# Fitting a minibinder to a CHY-type domain

The surface this binder covers is a patchwork of loops and short helical stretches, where aromatic rings lie among small polar side chains. It belongs to our target, a CHY-type domain-containing protein from Bacteroidota. The 66-residue minibinder meets it with two helices and a C-terminal tail.

Target sequence: MKLTYLFITLSILLFSQNIFAQEKTDQPFNIIEIGEVRVFGKSIDKQTRCVHWHSDLDIIAIKFKCCDKYYPCFSCHEEEADHKHAVWPKGEFDEKAILCGVCRHELSIKEYMASGNTCTNCKSSFNPGCSNHYHLYFETDKKKVGRNELNP

Starting binder: NPEREMKRRIIQALLADLEAEVEAFLAVFREVNGPGQEDAERAIKQAMHQAFYDEMDEVGLDDYPH

The predicted pose of the binder on its target:
């Protein structure tokens, strides 16, 4: 069904011109306390949504190997950091590095990857698109081939 | 990076439309099936988001990092 793609592409072109004109890119940086940890990022809400990702399911923060700080997303880290990001090696997947913003439970990397995008403590659903980007945070056997994922 | 930021804006606009469709569907689902179906509602919402991101990946829009 190729007509659907034509409508999608046309809508994207028209809509992107309007979005580009309306987007604010200099949102304020903030730090919030969630349970016993701090989360760093831009315009973070109480469930760790941010300026970049704020859908209903965007409710996790990830601790970065390079700095031991929780950020809601990769872009929040890259916009603040004065260092190259590092990924968690497989030998460290028992470390607690995922925060559920709903119940404030911390998951290990191993628990998170096995969770089916669902908090093991409160059953809240996580954004399933994040599993396409694990390689930005954790050592994997395969890397997704895309310019953005390969340009840390 | 303007290209990467534009893709993010496009996904976010389409995601807002998806979330409206999810809530409209779940409202009808609750009306038909009544209370006590919270596990099914979570599974439906998760499946609809999964299908959305699968489509965005297929058309080349989901190369913006989460």
């Amino acid at each position: 069904m190729k007509l659907t793609y034509l409508f999608i592409t046309l809508s994207i072109l028209l809509f992107s011109q309007n979005i580009f004109a309306q987007e604010k890119t200099d949102q304020p940086f903030n730090i919030i306390e969630i349970g016993e940890v701090r989360v760093f990022g831009k315009s973070i809400d109480k469930q760790t949504r941010c300026v970049h990702w704020h859908s209903d399911l965007d409710i996790i923060a990830i601790k970065f190997k390079c700095c031991d700080k929780y950020y809601p997303c990769f872009s929040c880290h890259e916009e603040e950091a004065d260092h190259k990001h590092a990924v968690w090696p497989k030998g460290e997947f028992d470390e607690k590095a995922i925060l559920c913003g709903v119940c404030r439970h911390e998951l290990s990397i191993k628990e998170y990857m096995a969770s089916g995008n669902t908090c093991t403590n409160c059953k809240s659903s996580f954004n399933p698109g994040c599993s396409n980007h694990y390689h930005l945070y954790f050592e994997t056997d395969k890397k997704k081939v895309g310019r953005n994922e390969l340009n840390p | 990076n303007p290209e990467r930021e534009m893709k993010r804006r496009i996904i976010q606009a389409l995601l807002a439309d998806l979330e409206a469709e999810v809530e409209a569907f779940l409202a009808v689902f609750r009306e038909v099936n009544g209370p006590g179906q919270e596990d099914a509602e979570r599974a439906i919402k998760q499946a609809m988001h999964q299908a959305f991101y699968d489509e965005m990946d297929e058309v080349g829009l989901d190369d913006y990092p989460h």

All structures and outcomes here are computed rather than measured, so real binding may differ.

Each variant is built on and compared with the reference, the best design so far. Its edits carry forward only if it becomes the new reference. Target residues are always marked "target"; all others are the binder's.

## The helices and tail at the target loops

I only have budget for variants that improve binding. Does H49V with Q50M and D62Q qualify?

Prediction: It doesn't; modelled binding drops sharply. On helix 2, V49 and M50 preserve the packing around target L57 and P128. In the tail, Q62 gives up the aspartate's hydrogen bonds to target N132 and H133, which may contribute, and the binder shifts.

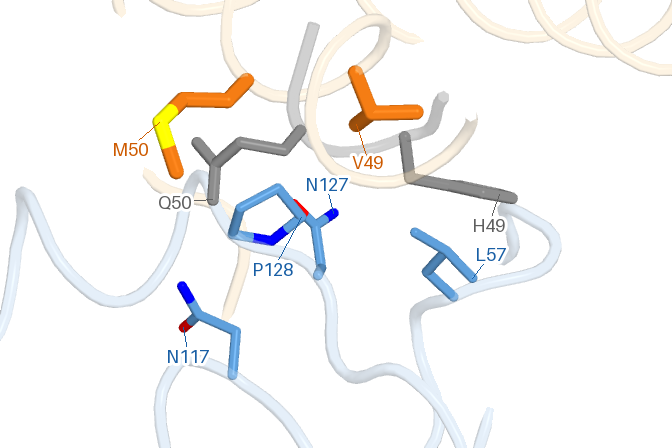
H49V and Q50M near target L57 and P128, with old side chains gray, new ones orange and target residues blue. The close-ups each come from a single predicted structure, whose polar contacts are dashed; the text counts only contacts that most of the models share.

If R8F, Y53H and H66Q go in, is the complex more or less stable?

Prediction: More stable, making this the new reference. On helix 1, F8 rests against target V51 and H52, which arginine only grazes, and a flat ring plausibly suits them better. H53 keeps the packing on target W53 and G129, while Q66 abandons the histidine's extensive contacts. The pose moves, and no edit can take sole credit.

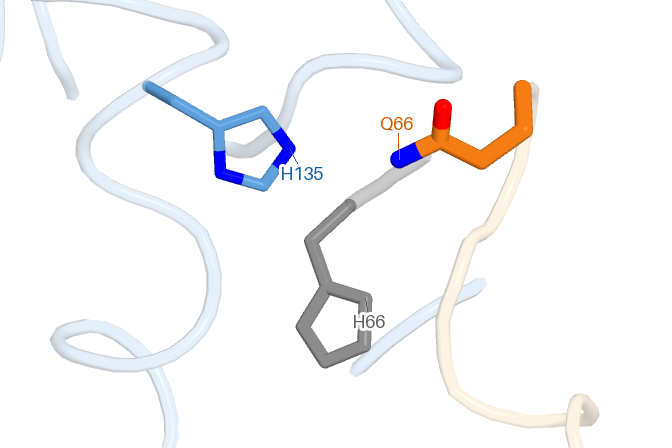
H66Q near target H135, with the old binder laid onto the new pose.

In which direction do Q12K, R42F and D57N push binding?

Prediction: Steeply downward, with no reliable bound structure. In the reference, Q12 hydrogen-bonds to the backbone of target H52, D57 bonds to target N132, and R42 only brushes target S125. Changing the charge at 12 and 57 may upset those bonds.

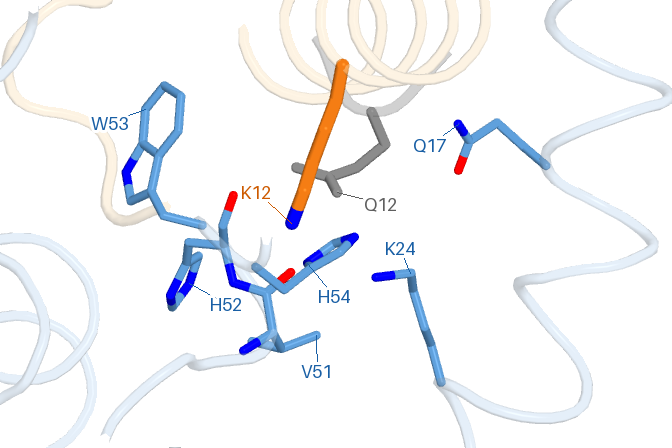
Q12K near target H52 and W53, overlaid on the reference pose.

Could you assess whether Q12F, Q46T and H49N make a better or a worse binder?

Prediction: A much worse binder, of uncertain placement. Phenylalanine cannot replace the side-chain hydrogen bond of Q12. Threonine may be too short to reach the backbone of target N117 and F126 as Q46 does, and N49 removes the ring lying against target L57.

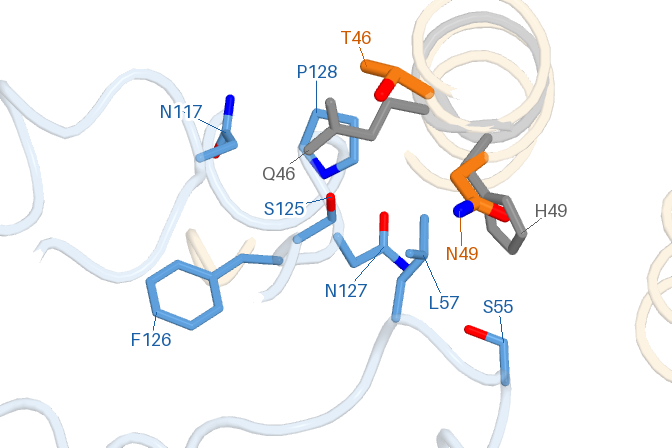
Q46T and H49N near target L57, N117 and F126, overlaid on the reference pose.

Is the I11A, Q46N and H53Y variant expected to strengthen or weaken binding?

Prediction: To weaken it greatly. No dependable pose emerges, so the old contacts are our only clues. Alanine trims a side chain that leans on target W53, while asparagine keeps the amide of Q46 but shortens its reach toward the target backbone.

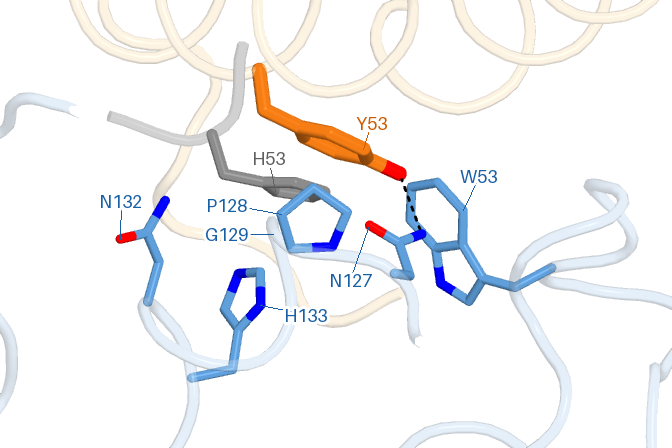
H53Y among target W53, N127 and G129.

## Along the helical faces

Do R4S, E19K and R42Y qualify as an improvement?

Prediction: They don't; binding falls a long way, and the pose is unresolved. R4S removes a salt bridge to target E79, and E19K reverses a charge beside target S55. R42 has little contact to lose.

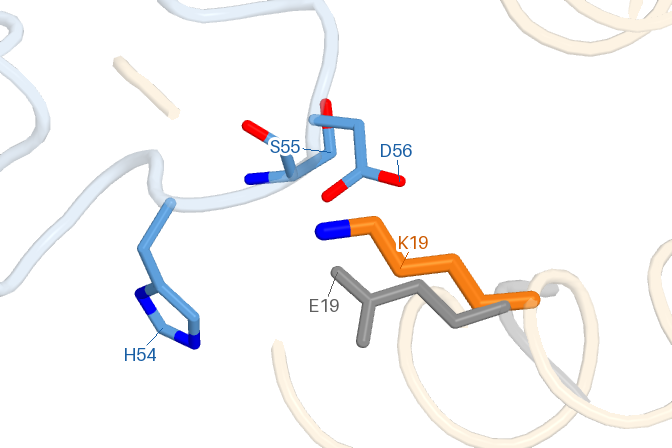
E19K beside target S55 and D56, overlaid on the reference pose.

Would F8R, A20P and H53Y leave the complex more or less stable?

Prediction: Less stable. R8 trades packing on target V51 for target W53 and bonds to the backbone of target H52, which Q12 releases. Y53 leaves target W53 and bonds to target N127. Position 20 has no lasting contact either way, but proline may distort helix 1.

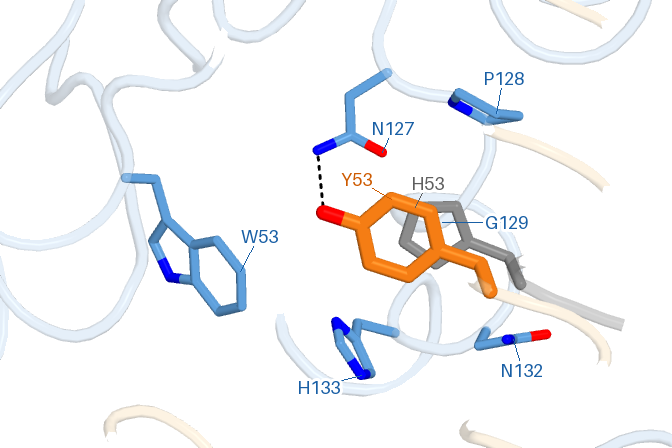
H53Y beside target W53, N127 and G129.

Which way do R9T, K45I and Q50V move binding?

Prediction: Far downward, leaving no trustworthy pose. R9 has no settled partner, but K45 forms a salt bridge with target D56, and Q50 hydrogen-bonds to target N132. The hydrocarbon side chains of isoleucine and valine can do neither job.

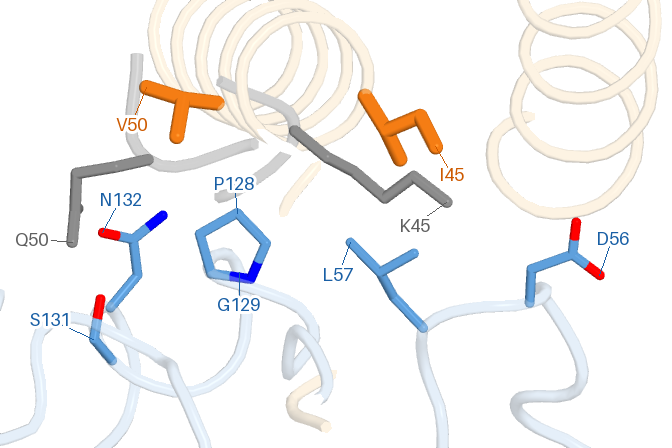
Q50V and K45I near target D56, L57, P128 and N132.

Do Q50E, D54Y and D62H turn this into a better or a worse binder?

Prediction: A far worse one, which cannot be placed with confidence. Q50 and D54 both hydrogen-bond to target N132, so a new charge and a bulky ring may disrupt that polar cluster. D62 only skims target H133 in the reference.

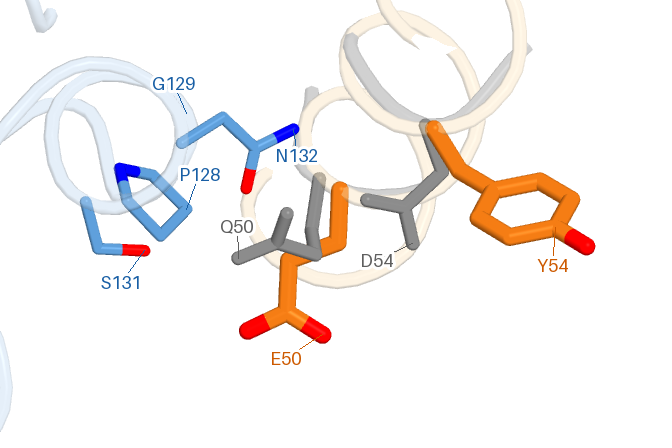
Q50E and D54Y near target P128 and N132, overlaid on the reference pose.

Should we expect F8A, R9Y and K45Y to strengthen or weaken binding?

Prediction: To weaken it severely, with the bound arrangement left unclear. Alanine removes the ring covering target V51 and H52, and Y45 lacks the positive charge that pairs with target D56. Either loss could matter.

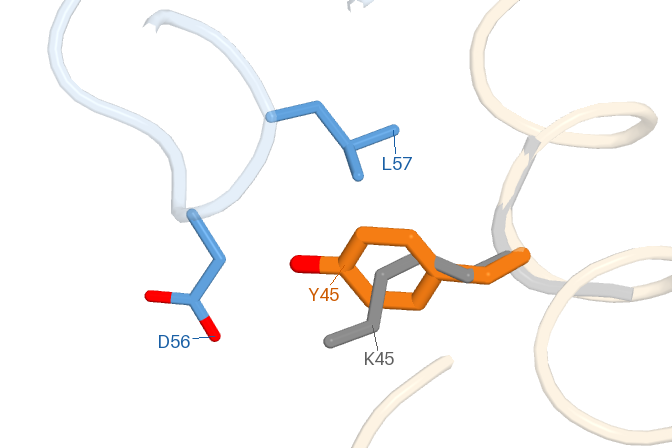
K45Y beside target D56 and L57, overlaid on the reference pose.

On a budget reserved for tighter binders, do R4K, E19D and D62T qualify?

Prediction: They do; computed binding rises greatly, and this becomes the reference. Where E19 touches just target S55, the shorter D19 also meets target D56 and bonds to its backbone. T62, which carries a methyl group, settles against target W53, as does F52 in the shifted pose. K4 loses the salt bridge to target E79, so that pairing appears dispensable.

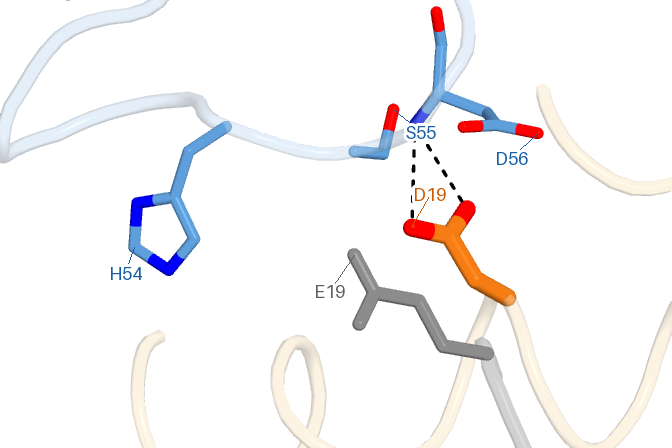
E19D alongside target H54, S55 and D56.

## Around target W53 and its neighbors

With K45R, H53L and D54M, is the complex more or less stable?

Prediction: Much less stable, with no convincing pose. Arginine keeps the charge facing target D56. Leucine and methionine, however, cannot reproduce the hydrogen bonds from H53 to target N127 and from D54 to target N132, a likely cost.

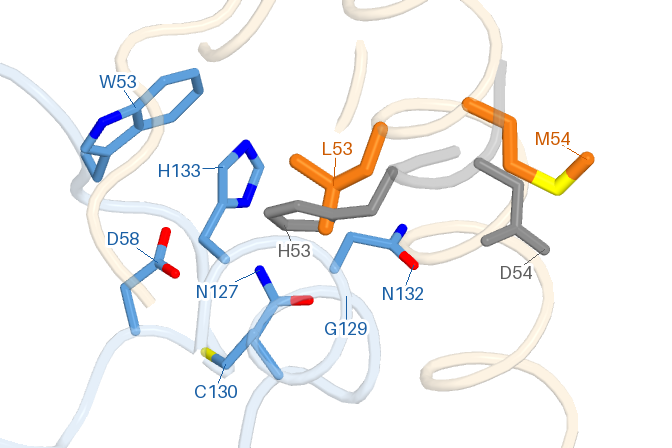
H53L and D54M near target W53, N127 and N132.

Where do L15P, H49S and D57V send binding?

Prediction: Sharply downward, and the binder's position is in doubt. Proline replaces a leucine nestled against target W53 and H54 and may kink helix 1. Serine offers target L57 less surface than H49 does, and valine cannot bond to target N132 and H133 like D57.

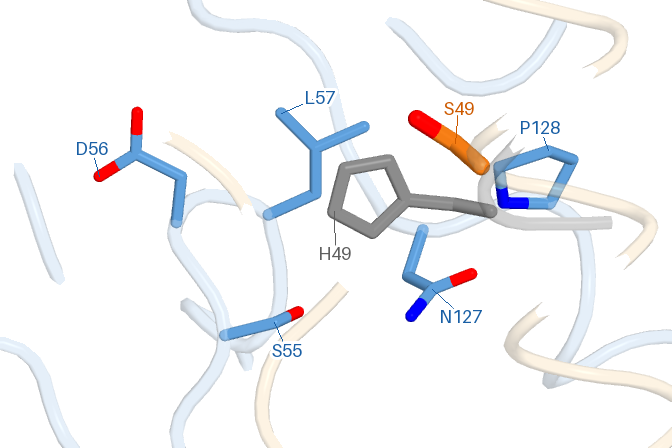
H49S near target S55, L57 and N127, overlaid on the reference pose.

Would you judge the binder better or worse with Q12S, Y64R and P65A?

Prediction: Far worse. Y64 bonds to target W53 and lies against target F74, H133 and L136, whereas R64 holds no stable contact. A65 barely reaches the proline's partners, target F74 and L136, suggesting that this greasy patch needs fuller cover. S12 bonds to target H54 instead of target H52.

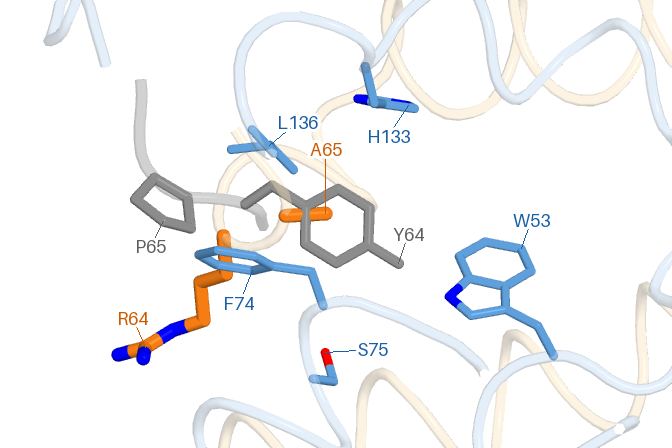
Y64R and P65A near target W53, F74 and L136.

Are L15W, L18M and H53R predicted to strengthen or weaken binding?

Prediction: To weaken it drastically, without a credible docking position. L18 is peripheral, but L15 and H53 both touch target W53, and their larger replacements may crowd its ring.

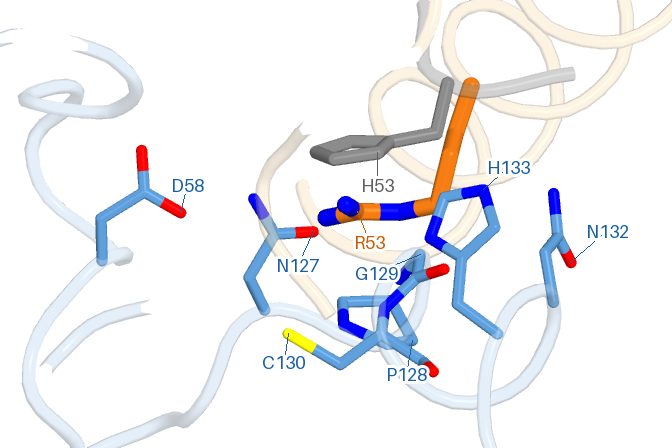
H53R near target N127, G129 and N132, overlaid on the reference pose.

If only gains in binding count, do F8H, D19N and F52W make the cut?

Prediction: They don't; expected binding is far lower. The more polar H8 scarcely meets target V51 and H52, and N19 loses the aspartate's hold on target D56. W52 still touches target W53, but the binder moves and I11 comes away from that ring.

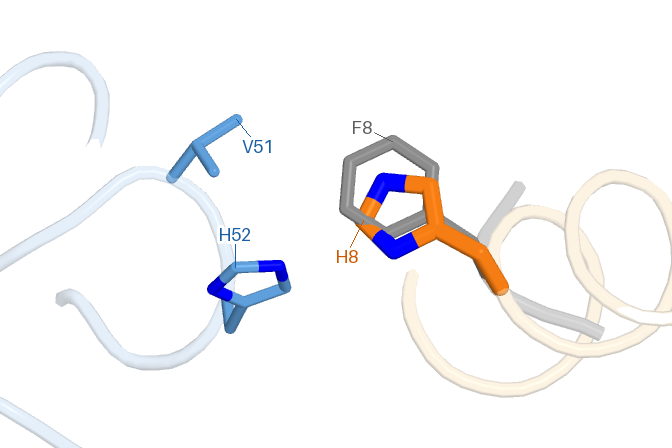
F8H beside target V51 and H52.

Does the complex gain or lose stability with F8M, Q50M and Y64H?

Prediction: It loses a great deal. Each replacement does only part of the old job. M8 keeps target H52 but not target V51, and M50 keeps target P128 but not the bond to target N132. H64 stays against target H133 and L136 while losing target F74 and W53.

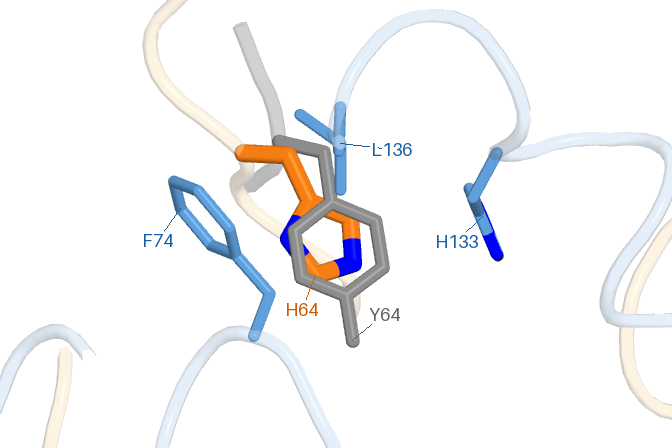
Y64H near target F74, H133 and L136, with the old binder laid onto the new pose.

In which direction do Q12E, F52L and P65L take binding?

Prediction: Strongly downward. E12 rests on target H54 and no longer bonds to the backbone of target H52, perhaps because it lacks glutamine's donor group. L52 loses hold of target W53. L65 still covers target F74 and L136, but the backbone bond to target H135 disappears.

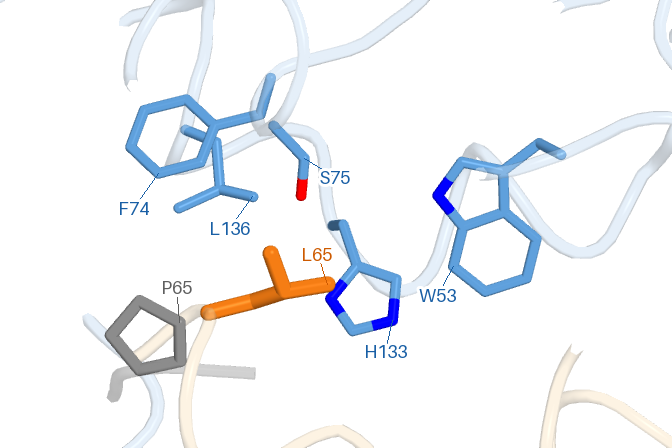
P65L among target F74, H133 and L136.

Is a binder carrying D19E, H53F and T62D better or worse?

Prediction: Much worse. E19 keeps the backbone bond to target D56 but loses the packing there, and F53 touches target N127 without the histidine's hydrogen bond. D62 leaves target W53 for bonds to target N132 and H133. These apparently fail to compensate in a shifted pose where F8, I11 and L15 also lose contacts.

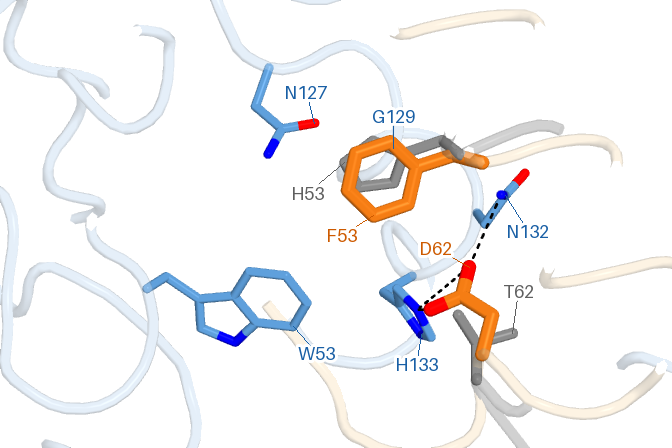
H53F and T62D near target W53, N127, N132 and H133, with the old binder laid onto the new pose.

## The whole interface

The best design overall carries R8F, Y53H and H66Q together with R4K, E19D and D62T. Its interface is modelled confidently, and it is predicted to bind far better than the start.

Final binder: NPEKEMKFRIIQALLADLDAEVEAFLAVFREVNGPGQEDAERAIKQAMHQAFHDEMDEVGLTDYPQ

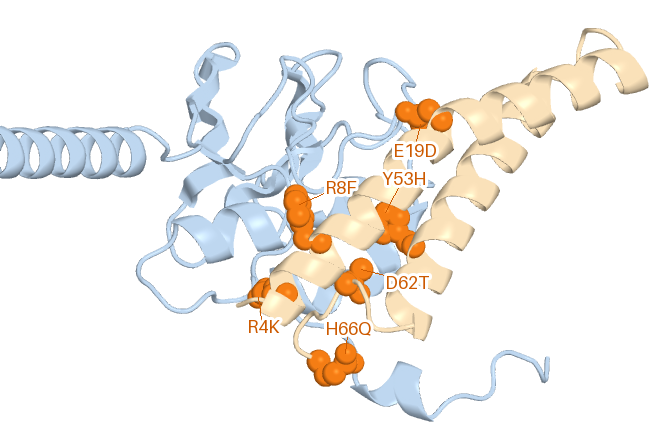
The final complex, with the target pale blue, the binder pale orange and side chains that differ from the start as orange spheres.

What does this target want? Because the edits come in groups, preferences at single positions are inferences. The predictions favor surrounding target W53 with hydrophobic I11, L15 and F52, joined by H53 and T62. They also favor phenylalanine at 8 against target V51 and H52, and a tail that lays Y64 and P65 over target F74 and L136.

Around that packing, they favor polar side chains of matching reach. Q12, D19 and Q46 bond to the target backbone, positive K45 pairs with target D56, and H49 and H53 bond to target S55 and N127, respectively. Q50, D54 and D57 converge on target N132.

The predictions argue against prolines within helix 1, stripping the rings from positions 8, 52 and 64, and exchanging the hydrogen-bonding side chains of helix 2 for purely greasy ones.